Researcher: An arginine on a helix of the target, precorrin-2 dehydrogenase from Clostridium cadaveris, meets a cluster of acidic side chains from a 93-residue minibinder.
The target sequence is MILVMNNDSKFFPLFIDIKNKKILVVGGGTIATRRVKTLLNFGASIEVVSPHVTEELRELENKKYIRVEYRKFISKDIDGCILVVAATNDRETNHLIGEEAKKQSIFTSVADCKEESTFYFPAIFEDERIIGGLVSKGGNDHKRVRKTAEELRAFLNKEEI
The starting binder is MDYENDEEFREFLEELVKEYKEEVFKEHEEYLAEKKGKFSPYDFEESLYDMVEEAFENIKKEAKKKGYKVSIGYLSEEFEDILSYFLNLLYSN

A model of the two together, with the target as the first chain:
Amino acid sequence: MILVMNNDSKFFPLFIDIKNKKILVVGGGTIATRRVKTLLNFGASIEVVSPHVTEELRELENKKYIRVEYRKFISKDIDGCILVVAATNDRETNHLIGEEAKKQSIFTSVADCKEESTFYFPAIFEDERIIGGLVSKGGNDHKRVRKTAEELRAFLNKEEI
Amino acid sequence: MDYENDEEFREFLEELVKEYKEEVFKEHEEYLAEKKGKFSPYDFEESLYDMVEEAFENIKKEAKKKGYKVSIGYLSEEFEDILSYFLNLLYSN
């Protein structure tokens, strides 16, 4: 007898060690900046590829927290990365990044098309002993996920007196 | 589709962007006031970015209804001032 689960979500929750691992972020705007900051909190080795970047990304580069290549993406940029973030202004470029990463079995977040993404950035909650992550099952209920994460963080902090 | 020569659409887009920027700004001023200095910088930044990205999605959807495509690059430039304002406020205190 075989159990068959019918589930709208196809994403298995997983925690991976990204410290000192090479991660590529393609794009230099608001979304790319957000994702770089998240990944840096976990010690990733980040390369940003974009013709232009935000002031915040320039500051991170100046402080040597990240490396920036000021140019357009080329497929070779993906080599050796464990994760890729496609967050450019160009739909066709983001699609190409996702397709190339799939050829190499590298997980990709595609910012302008969650259907092309093979991982989601979670809402993160933690204390000194626990880390957790939340995504919506369809990747499109950001408000509920954010509010739930805030409640979980508050719950973890109840033990403080 | 290039909307640079459609003055009516450009005015519509500018007003729509302004409305979403005002909503993001008001929500986050109220967030700071409500918490009275007891808030997680992480929670604040997540709320800010989530609401900005939600605004991008809504603006692109409205533009698409009128037959136009609006780039994330344009929207990022339009919202950079309110992002910078709140991020500086958050980390200057």
What surrounds that arginine?

Modeller: It is Arg34, and it forms salt bridges with Glu46, Asp50 and Glu53 on the binder's second helix. The target's Lys37, Arg146 and Arg153 add more positive charge, while its Thr30 and Ile31 meet the binder's third helix. These structures and all the outcomes are model predictions, so experiments might show different effects on binding.

Researcher: With the starting design as the baseline, what happens on changing the binder's glutamate 46 to proline?

Modeller: The modelled interaction gets much weaker. Glu46 pairs with the target's Arg34, and with proline the candidate has no reliable placement on the target. Proline removes the charge and lacks the backbone NH that a helix needs, so either could be responsible.

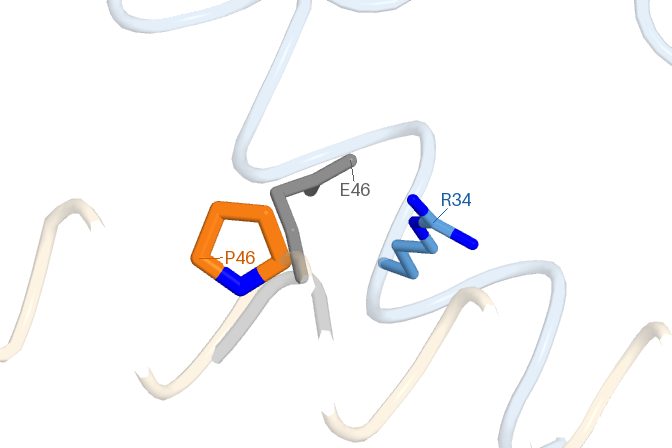
Glutamate 46 to proline beside the target's Arg34, with the old side chain in gray, the new one in orange and target residues in blue. Dashes in these pictures mark polar contacts in a single prediction; the text goes by what most predictions agree on, which may be fewer bonds.

Researcher: And glutamate 54 to tyrosine, further along that helix?

Modeller: That is predicted to be damaging. Glu54 only grazes the target's Lys143, yet the candidate's position becomes uncertain. A bulky, neutral ring may suit this basic neighbourhood less well than an acid.

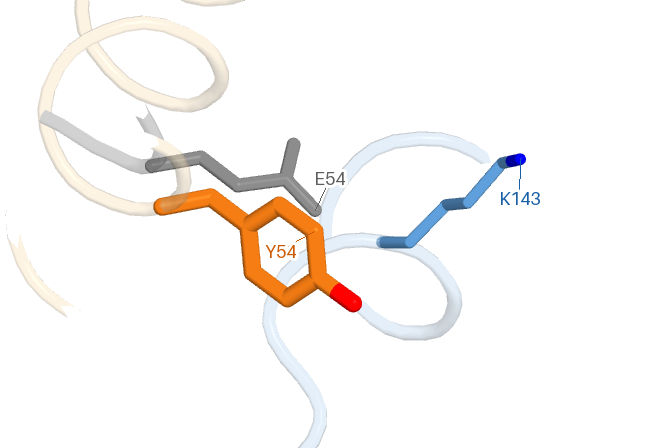
Glutamate 54 to tyrosine, with the target's Lys143.

Researcher: What about serine 47 to threonine?

Modeller: The modelled interaction weakens. Ser47 makes only faint contact with the target's Arg146, and no dependable arrangement emerges with threonine. Its branched side chain is less favorable in helices, which may matter, but the contacts don't explain the loss.

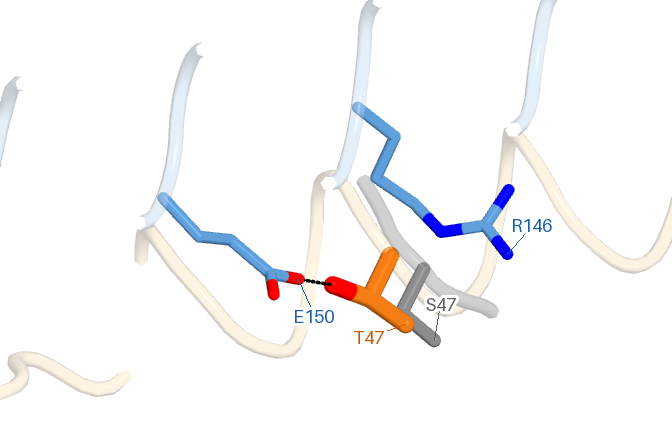
Serine 47 to threonine, with the target's Arg146 and Glu150.

Researcher: How does glutamate 46 to alanine fare?

Modeller: It is predicted to be damaging, though less so than proline. Alanine cannot form the salt bridge to the target's Arg34, and the complex is again poorly defined. Since alanine suits helices, I infer that the acid itself matters, and that proline adds a backbone penalty.

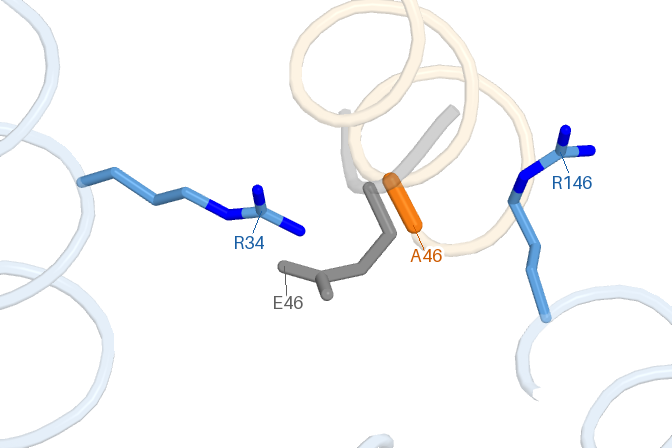
Glutamate 46 to alanine, with the target's Arg34 and Arg146.

Researcher: Suppose we change glutamate 53 to phenylalanine.

Modeller: Then the modelled interaction is far weaker. Glu53 both rests against the target's Ile31 and pairs with its Arg34, whereas this candidate cannot be placed with confidence. A ring could in principle cover isoleucine, but it gives up the charge and may be too bulky.

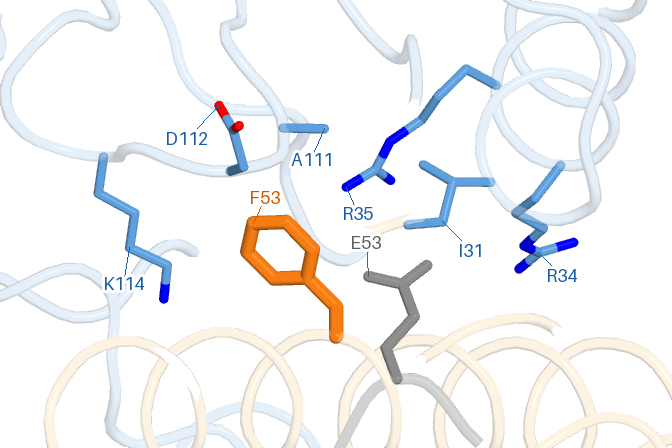
Glutamate 53 to phenylalanine, with target residues including Ile31, Arg34 and Arg35.

Researcher: What does glutamate 54 to aspartate do?

Modeller: It is predicted to be tolerated, with about the same result as the baseline. The glancing contact with the target's Lys143 gives way to a hydrogen bond with its His142. Together with the tyrosine result, this suggests that an acid of either length suits the position. The baseline keeps Glu54.

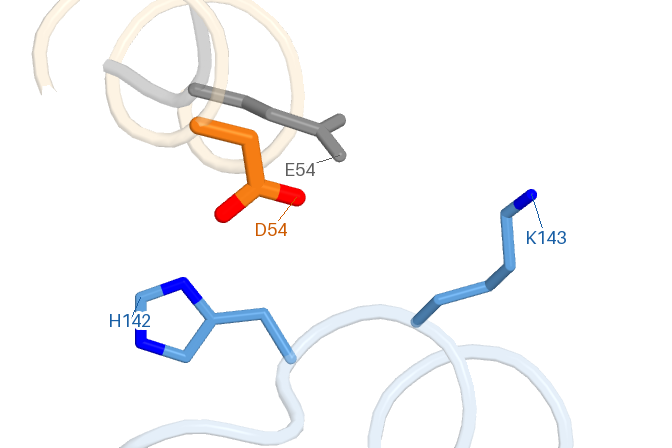
Glutamate 54 to aspartate, with the target's His142 and Lys143.

Researcher: And glutamate 45 to asparagine?

Modeller: A weaker modelled interaction results. Glu45 forms a salt bridge with the target's Lys37 but also lies near the like charge of the target's Glu56. Asparagine leaves the binding arrangement unresolved, so the attraction probably outweighs the repulsion.

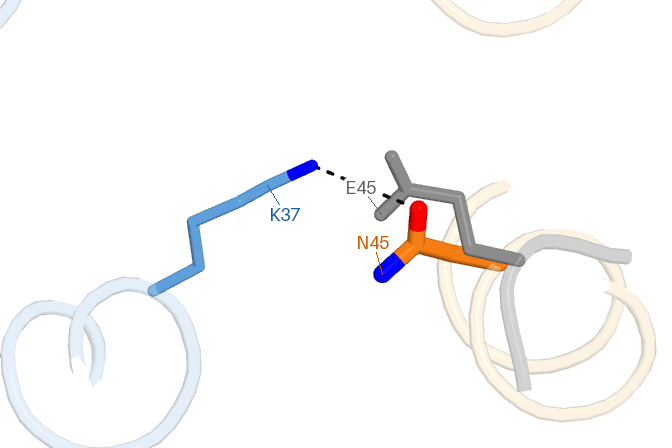
Glutamate 45 to asparagine, with the target's Lys37.

Researcher: What comes of glutamate 57 to aspartate?

Modeller: The modelled interaction gets stronger, and this candidate becomes the baseline. Neither side chain holds a consistent contact with the target at this stage. Elsewhere, the binder's Ile72 settles against the target's Thr88, while the binder's Asp43 loses its packing against the target's Arg153. That may reflect a small shift in seating, but the cause of the gain is unclear.

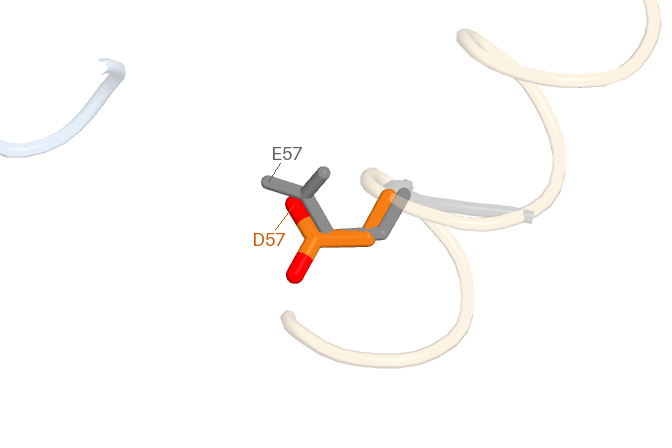
Glutamate 57 to aspartate, with no target residue close enough to be drawn.

Researcher: On that baseline, how about lysine 60 to arginine?

Modeller: It is predicted to be advantageous and is carried forward. Lys60 just brushes Asp112, in a loop of the target. Arg60 lies against that residue and hydrogen-bonds to its backbone. Both side chains are positive, so the gain probably comes from arginine's reach and its broad, flat array of hydrogen-bond donors.

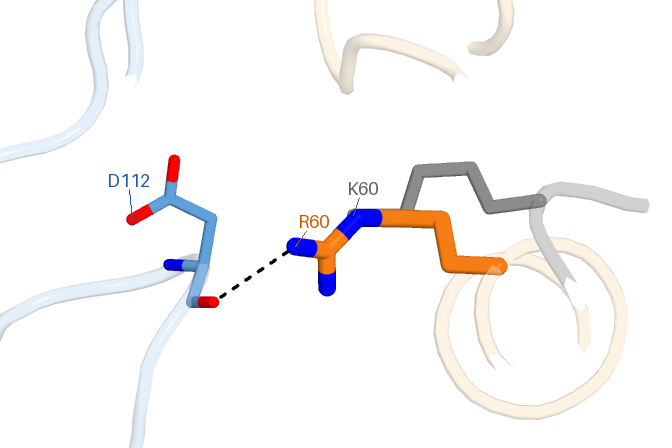
Lysine 60 to arginine, with the target's Asp112.

Researcher: In the third helix, what about leucine 87 to alanine?

Modeller: The prediction is that it is severely damaging. Leu87 has only marginal contact with the target's Glu56, and alanine has no lasting contact. The other losses are distant: the binder's Asp50 and Glu54 let go of the target's His142, and Glu54 loses a salt bridge to the target's Arg146, all contacts present in this baseline. Leucine may support the binder's own fold and so help position the second helix.

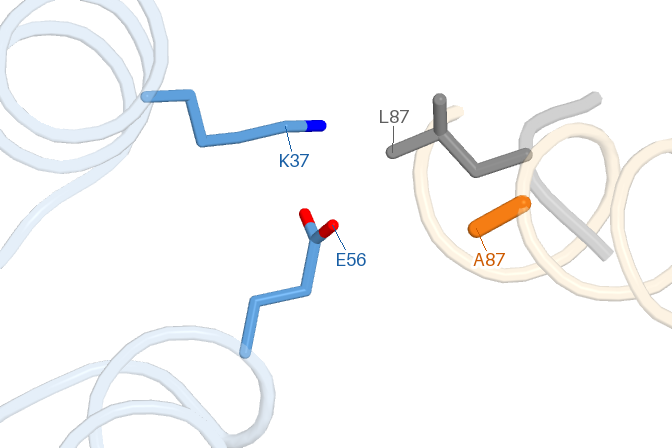
Leucine 87 to alanine, with the target's Lys37 and Glu56.

Researcher: And glutamate 80 to proline, in the same helix?

Modeller: The modelled interaction becomes much weaker. Either residue only skims the target's Thr30. The binder's Ile72 gains contact with the target's Asp112, but Asp50 loses its bonds to the target's His142 and Arg146, and Glu54 comes away from His142. Proline plausibly distorts the third helix and changes how the whole binder sits.

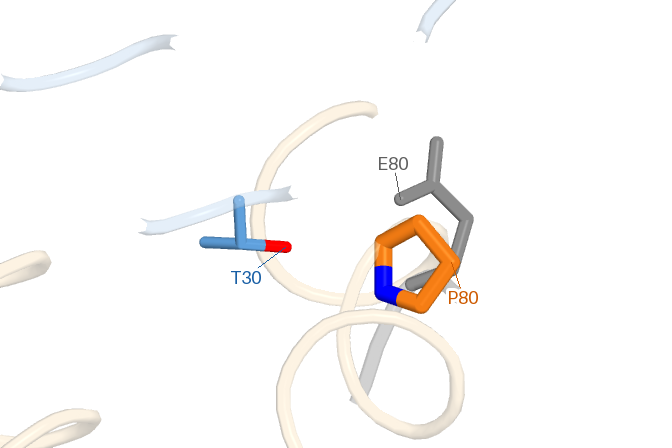
Glutamate 80 to proline, with the target's Thr30.

Researcher: What happens with serine 76 to glutamate?

Modeller: This edit strengthens the modelled interaction and joins Asp57 and Arg60 in the baseline. Ser76 hydrogen-bonds to the target's Thr30. Glu76 nestles against the target's Gly29 and Thr30 and hydrogen-bonds to the backbone of Thr30 and Ile31, while the binder's Ile72 gains contact with the target's Asp112. Thr30 and Ile31 begin a helix, where exposed NH groups welcome a negative charge, so glutamate probably caps that end.

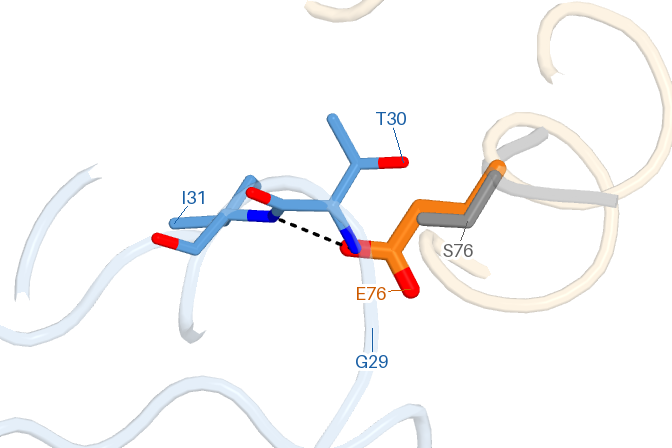
Serine 76 to glutamate, with the target's Gly29, Thr30 and Ile31.

Researcher: How does glutamate 45 to serine compare with that baseline?

Modeller: It is predicted to be damaging, and the salt bridge to the target's Lys37 disappears. The binder's Ser47 gains contact with the target's Arg146, but other links in the baseline go: binder Glu27 to target Lys147, binder Tyr49 to target Glu56, and binder Asp50 to target His142. As with asparagine, a neutral polar group seems a poor substitute for the charge.

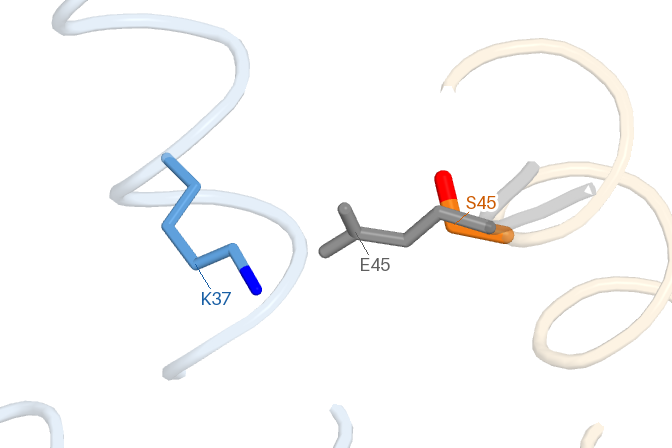
Glutamate 45 to serine, with the target's Lys37.

Researcher: What about aspartate 43 to isoleucine?

Modeller: The modelled interaction weakens sharply. A salt bridge to the target's Arg153 is traded for packing against Arg153 and Asn157. The binder's Glu27 picks up a salt bridge to the target's Arg146, but the binder's Tyr42 leaves Arg153, and its Tyr49 and Asp50 lose their hydrogen bonds to the target's Glu56 and His142. Nonpolar contact apparently cannot replace the charge pair anchoring this end of the helix.

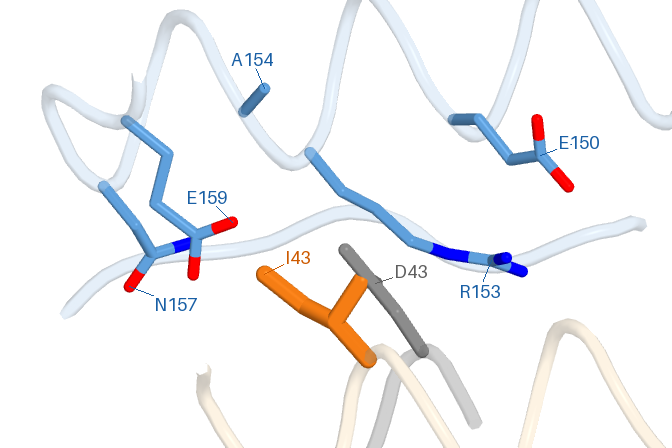
Aspartate 43 to isoleucine, with target residues including Arg153 and Asn157.

Researcher: And aspartate 57 to isoleucine?

Modeller: That is predicted to be damaging. In the current baseline, Asp57 hydrogen-bonds to the target's His142, which isoleucine only grazes. The links from the binder's Glu27, Tyr49 and Asp50 to the target's Lys147, Glu56 and His142, respectively, also vanish. Aspartate fares better than both glutamate and isoleucine, suggesting that a short acid fits best.

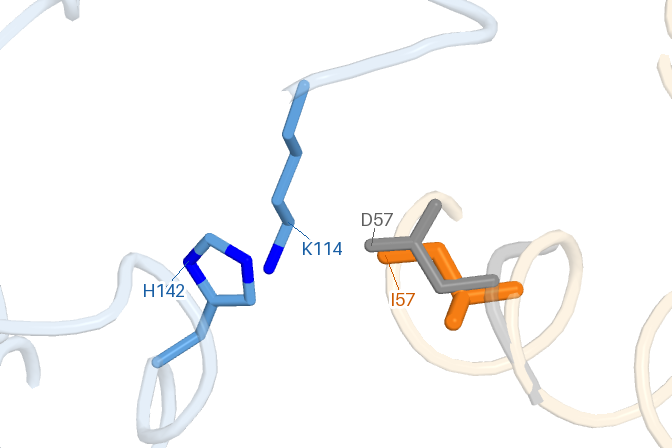
Aspartate 57 to isoleucine, with the target's Lys114 and His142.

Researcher: Which design comes out best overall?

Modeller: The one combining glutamate 57 to aspartate, lysine 60 to arginine and serine 76 to glutamate. Its modelled interaction is far stronger than the starting design's, and its interface is predicted with confidence.
Its sequence is MDYENDEEFREFLEELVKEYKEEVFKEHEEYLAEKKGKFSPYDFEESLYDMVEEAFDNIRKEAKKKGYKVSIGYLEEEFEDILSYFLNLLYSN

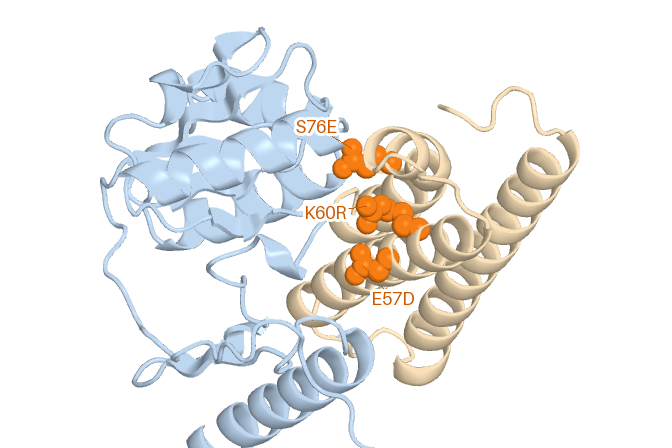
The whole final complex, with the target in pale blue, the binder in pale orange and the side chains that differ from the start as orange spheres.

Researcher: So what does this target want from a binder?

Modeller: The predictions favor an acidic helix face. The binder's Glu46, Asp50 and Glu53 surround the target's Arg34, with Glu53 also reaching Arg35. Binder Asp43 pairs with target Arg153, Glu45 with Lys37, and Glu27 with Lys147. Binder Asp50 and Glu54 engage the target's Arg146 and His142, and the short Asp57 also bonds to that histidine.

Around these charges, the predictions favor arginine at binder position 60 for the target's Asp112 backbone, and glutamate at 76 for the start of the target's helix at Thr30. The binder's Tyr49, Phe56, Ile72 and Leu83 cover the target's Thr30 and Ile31, and Tyr42 rests on Arg153, although no edit tests those positions.

They disfavor neutral replacements for the interface acids, prolines within the helices, threonine in place of Ser47, and trimming Leu87, which seems to matter despite having little contact with the target.